# A nanobody against a ubiquitin Mut7-C domain-containing protein

The target was a ubiquitin Mut7-C domain-containing protein from Geobacteraceae, or possibly one domain of it.

Target sequence: MIEVTVNLLATFRTDRFKEEQQHVPEGTTVGSMVSAFGICEKEVGMALVNGRHAPMAHPLSHGDVLHLAPWIAGG

The site combined a helix (S32, M33, S35, A36, F37), a strand (E20 to V24) and nearby loop residues (M1, R16, F17, P25, T28). The binder was a 126-residue nanobody, numbered sequentially along its chain rather than by an antibody scheme.

Starting nanobody: EVQLQASGGGLVQAGGSLRLSCAASGRTSSDSAMAWFRQAPGKEREFVTAINLKLGITSYTDSVKGRFTISRDNAKNTVYLEMNSLKPEDTAVYYCATAPGSAYLAIRSGGGVAYWGQGTQVTVSS

The nanobody initially engaged the site through two loops, CDR2 and CDR3. Each variant was built on the best design so far, called the working design, and compared with it. All structures and outcomes were computed predictions, and none was confirmed by experiment.

## The loops around the target's helix

L55D/G101A underperformed the starting design in silico. In CDR2, L55 had rested against the target's S32, S35 and A36, while G101 in CDR3 had only grazed A36. The variant could not be placed reliably on the target. Aspartate is short and costly to bury, so it may have suited this helix face poorly, although the mutation at 101 could also have been responsible.

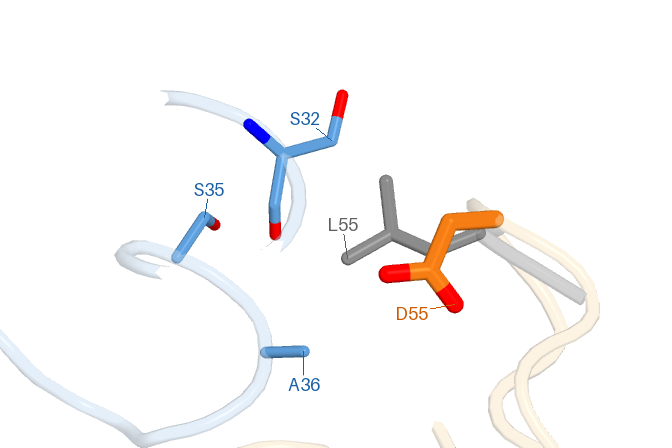
L55D is overlaid on the earlier pose near S32, S35 and A36, with the old side chain gray, the new one orange and target residues blue. The close-ups each come from a single predicted structure, whose polar contacts are dashed; the text follows the consensus of the predictions, so the two can differ.

S102F/L105N, both in CDR3, also underperformed. S102 had brushed the target's G38, and L105 had nestled against R16, F17 and F37. No dependable binding geometry emerged. Asparagine is a polar substitute for a leucine lying against aromatic rings, which offered one explanation, and the added bulk at 102 offered another.

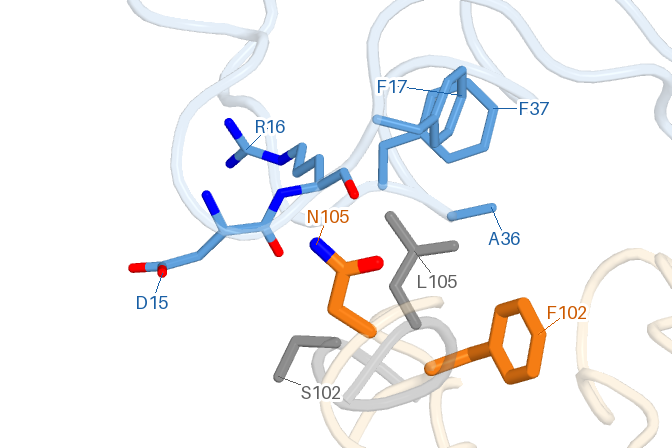
S102F/L105N is superimposed on the earlier pose beside target D15, R16, F17, A36 and F37.

The single CDR3 mutation Y104V underperformed in silico. The tyrosine had made only slight contact with the target's Q22 and A36, yet with valine the pose became uncertain. The ring may have supported the loop or filled space that a short, branched side chain could not.

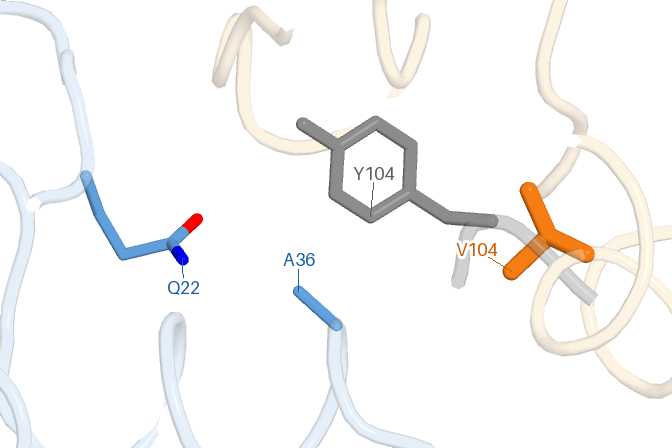
Y104V is overlaid on the earlier pose near target Q22 and A36.

With G56F/G101S, the nanobody again underperformed. G56 in CDR2 had skimmed the target's M1, H23, V24 and P25, and G101 had lain near A36. The prediction settled on no clear arrangement. Glycine fits tight spaces and permits unusual backbone angles, so either replacement might have disturbed its loop.

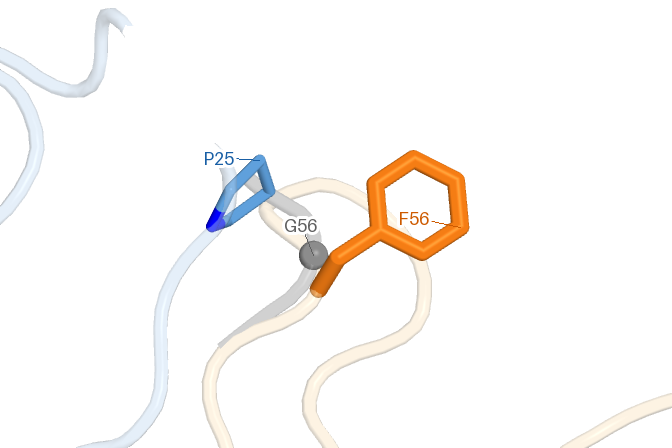
G56F is shown beside target P25.

G101D alone underperformed too, and its placement was unreliable. The glycine's faint contact with the target's A36 explained little, but a charged side chain may have been hard to accommodate there. None of these variants was kept, so the starting sequence remained the working design.

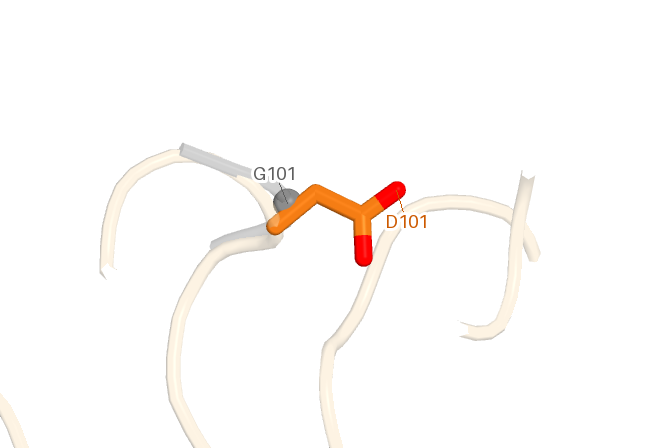
G101D is shown with no target residue close enough to be drawn.

## CDR2 between helix and strand

L55F outperformed the starting design in silico and became the working design. Phenylalanine lay against the same target residues as leucine had: S32, S35 and A36. Their small side chains leave a fairly open helix surface, which a broad, flat ring probably covered more fully.

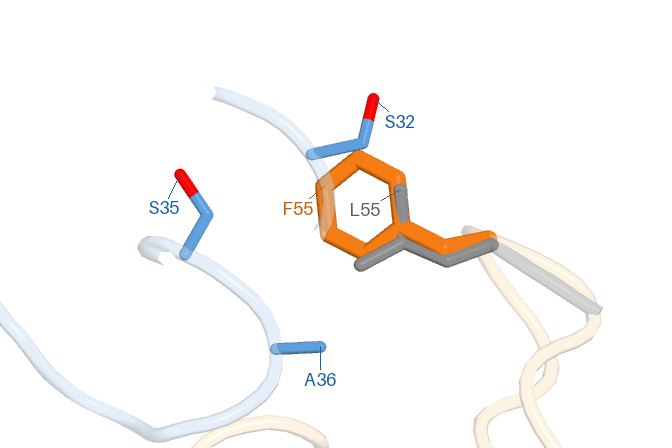
L55F is shown against target S32, S35 and A36.

F55Y/S59L underperformed this new working design. Tyrosine kept the ring's contacts with the helix. Position 59, previously without a lasting contact, now grazed the target's E20 and Q22, while the nanobody's I57 lost its packing against M33. Either the added hydroxyl or the leucine may have shifted CDR2 slightly.

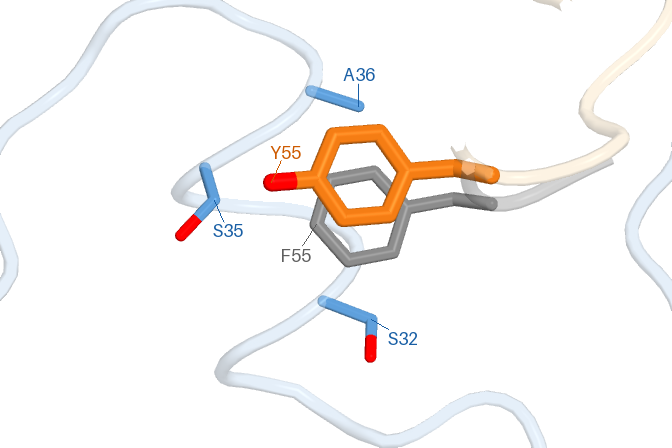
F55Y is shown against target S32, S35 and A36.

G56Y/I57S underperformed by a wide margin, and the pair was discarded. G56 had sat close to the target's M1, H23 and P25, and I57 had made hydrophobic contact with V24 and M33. The variant had no trustworthy pose. Serine could offer little of that nonpolar surface, and tyrosine may have crowded position 56, but the two effects could not be separated.

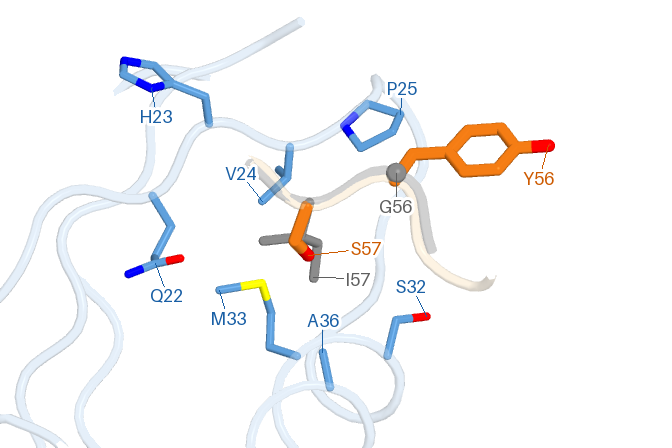
G56Y/I57S is laid onto the earlier pose among target Q22, H23, V24, P25, S32, M33 and A36.

## CDR3 and its neighbors on the target

R108H greatly underperformed in silico. The CDR3 arginine had formed a salt bridge with the target's E20, whereas histidine hydrogen-bonded to E20 and packed against it. Other contacts appeared: the nanobody's N52 hydrogen-bonded to the backbone of A36, its K65 hydrogen-bonded to Q21, and I57 met Q22. These did not compensate, suggesting that arginine's reach and positive charge mattered. Histidine is shorter and mostly neutral at physiological pH.

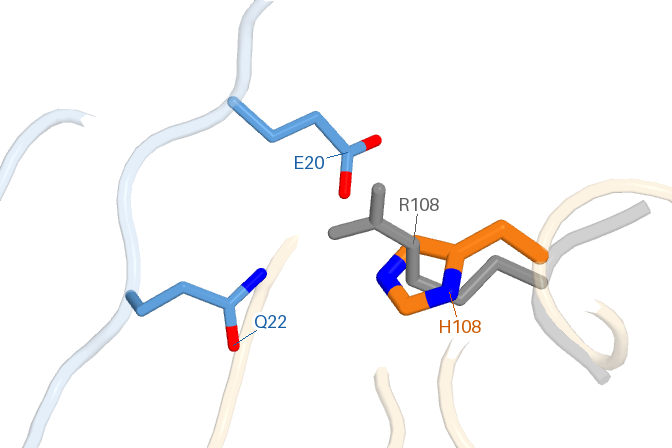
R108H is shown near target E20 and Q22, with the old binder laid onto the new pose.

Y104I/L105F likewise underperformed heavily, leaving the orientation of the nanobody unresolved. It replaced both the tyrosine near the target's Q22 and A36 and the leucine against R16, F17 and F37. Both new residues were hydrophobic, so shape may have been the difficulty, whether through the ring lost at 104 or the ring added at 105.

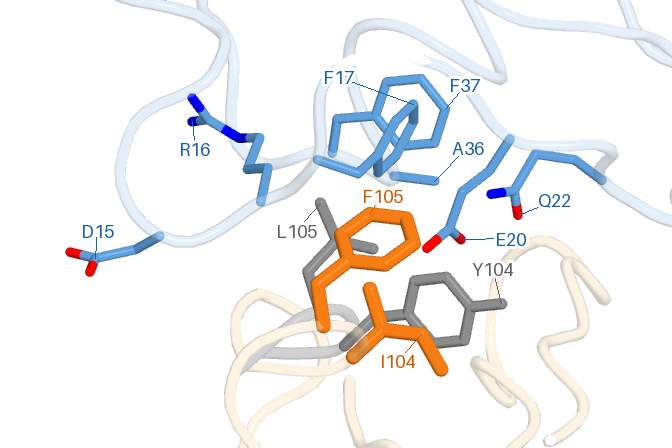
Y104I/L105F is shown among target D15, R16, F17, E20, Q22, A36 and F37.

G101D, now tested alongside F55, underperformed the working design. This time a pose was obtained, in which aspartate grazed the target's A36 just as glycine had. The contacts did not account for the loss, though a cost in loop conformation or charge burial would fit both tests of this mutation.

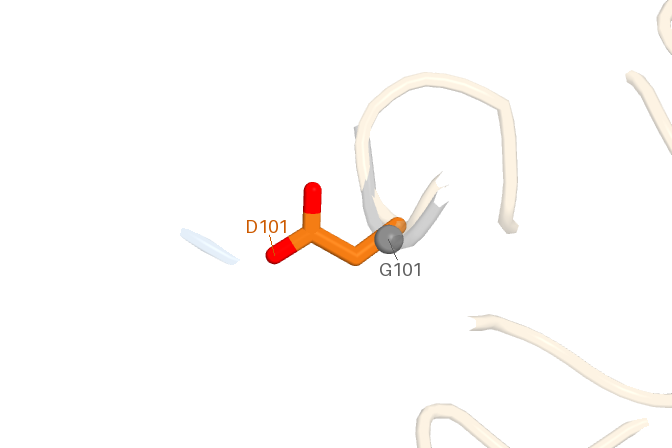
G101D is shown without target residues, as none lies near enough to be drawn.

The combination F55Y/Y104I underperformed severely in silico. F55 had covered the target's S32, S35 and A36, and Y104 had lightly touched Q22 and A36. Neither replacement could be located with confidence. Each had already appeared in an unsuccessful pair, but neither was tested alone.

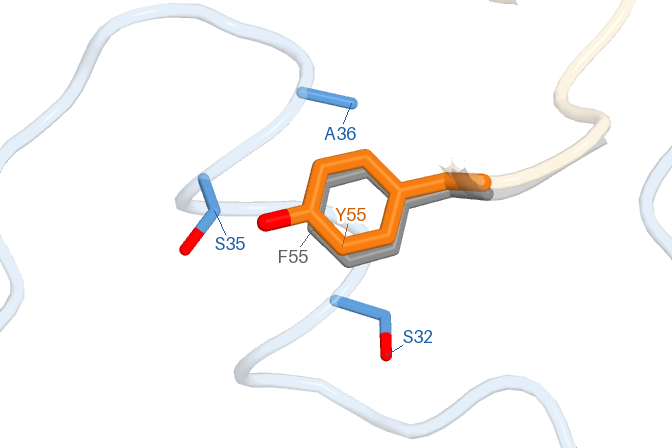
F55Y is shown near target S32, S35 and A36.

Y104S by itself underperformed by a large margin, again without a credible pose. Serine retained a hydroxyl but lacked the ring that had reached toward the target's Q22 and A36. Together with the valine result, this suggested that tyrosine's size and shape mattered more than its light contacts implied. The working design still carried only L55F.

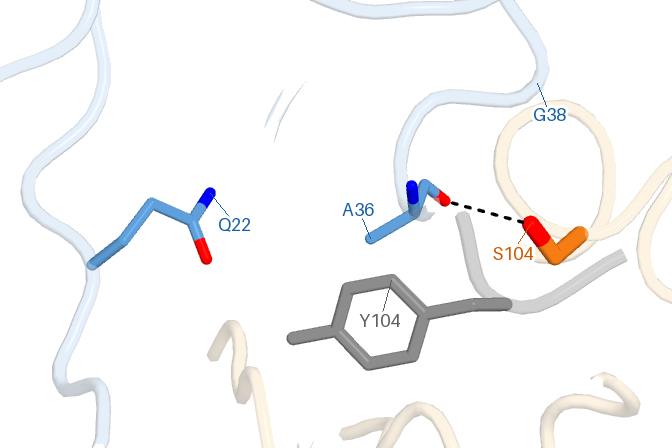
Y104S is shown near target Q22, A36 and G38.

## The strand edge and the CDR2 turn

T58A strongly outperformed the working design in silico and was carried forward. In CDR2, threonine had packed against the target's M1 and hydrogen-bonded to the backbone of H23 through both its side chain and its main chain. Alanine kept only the main-chain bond. Elsewhere, however, I57 gained packing against Q22, and Y104 hydrogen-bonded to Q22 and met F37. Trimming the side chain may have let both loops settle more closely, outweighing the contacts it gave up.

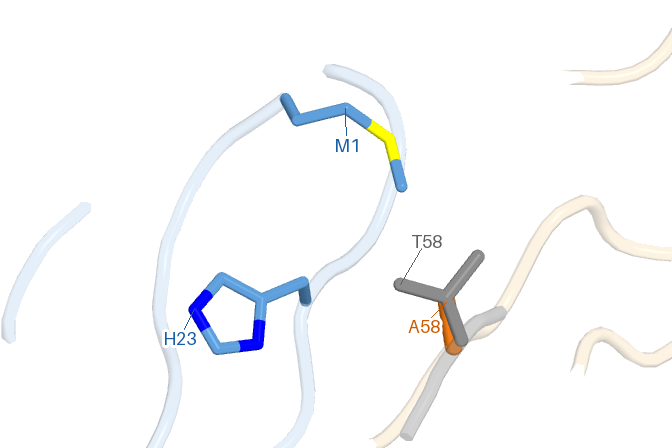
T58A is shown beside target M1 and H23.

F55T underperformed the updated working design substantially. Where phenylalanine had spanned the target's S32, S35 and A36, threonine reached only S32. The nanobody's I57 picked up a contact with A36, but this did not offset the loss. The result supported the inference that this helix face favored broad nonpolar coverage.

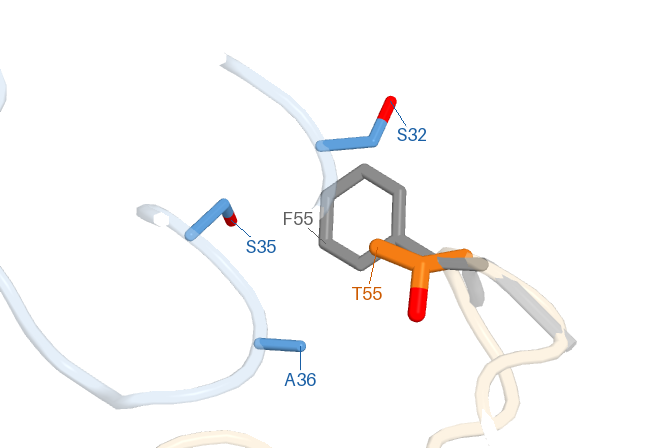
F55T is shown near target S32, S35 and A36.

For F55L/G101L, the outcome was another large underperformance, with no well-defined complex. It removed the ring from the target's helix and added bulk at the glycine near A36. Leucine at 55 had supported a pose in the starting design, which cast suspicion on G101L, although the reversion probably contributed.

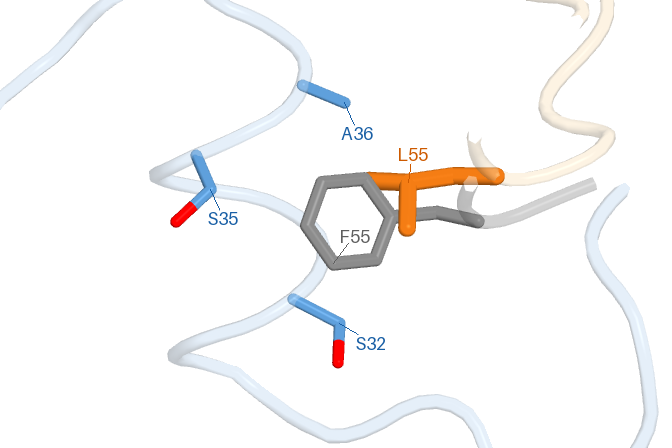
F55L is shown near target S32, S35 and A36.

L53V/G56A, both in CDR2, outperformed the working design in silico and was kept. Position 53 made no persistent target contact before or after. At 56, glycine's glancing contacts with M1, H23, V24 and P25 gave way to alanine packing against P25, and the nanobody's N52 and I57 both gained packing against A36. A methyl group plausibly fitted beside the proline where an aromatic ring might not, but L53V could also have helped by reshaping the loop.

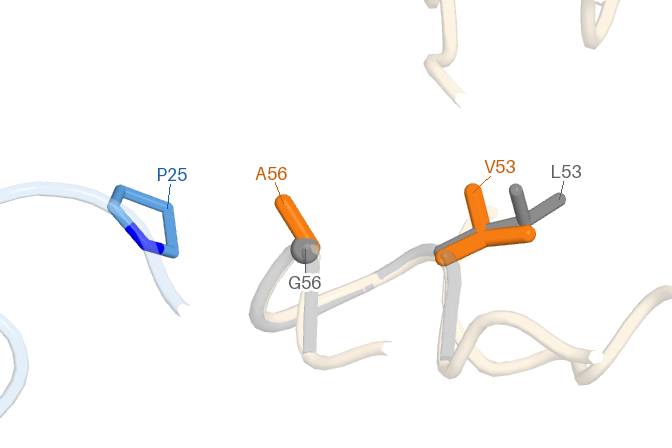
L53V/G56A is shown with target P25.

## What the target favored

The best design overall carried L53V/L55F/G56A/T58A. It far outperformed the starting nanobody in silico, and its interface was predicted with confidence.

Final nanobody: EVQLQASGGGLVQAGGSLRLSCAASGRTSSDSAMAWFRQAPGKEREFVTAINVKFAIASYTDSVKGRFTISRDNAKNTVYLEMNSLKPEDTAVYYCATAPGSAYLAIRSGGGVAYWGQGTQVTVSS

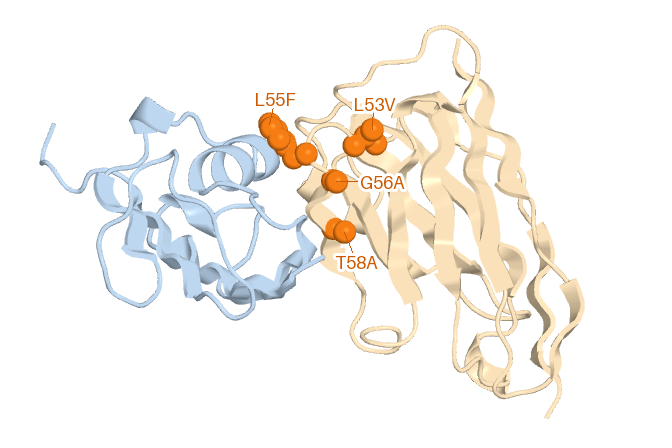
The final complex is shown with the target pale blue, the nanobody pale orange and the side chains that differ from the start as orange spheres.

In CDR2, the predictions favored a broad nonpolar ring at 55, covering the target's S32, S35 and A36. They also favored keeping hydrophobic I57, which ended up among Q22, V24, T28, S32, M33 and A36. Small side chains suited its neighbors: A56, introduced together with V53, met P25, and A58 preserved the main-chain hydrogen bond to H23. The nanobody's N52 against A36 and framework Y60 against H23 rounded out this side.

In CDR3, the predictions favored tyrosine at 104, hydrogen-bonding to Q22 and packing on A36 and F37, and a long, positively charged side chain at 108 to pair with E20. L105 supplied nonpolar contact with R16, F17 and F37, although it was only ever changed as part of a pair.

The clearest things to avoid were threonine at 55, aspartate in place of G101, a small residue at 104 and histidine at 108. Paired mutations also cautioned, less conclusively, against aromatic bulk at 56, other replacements of G101, and polar residues at 57 or 105.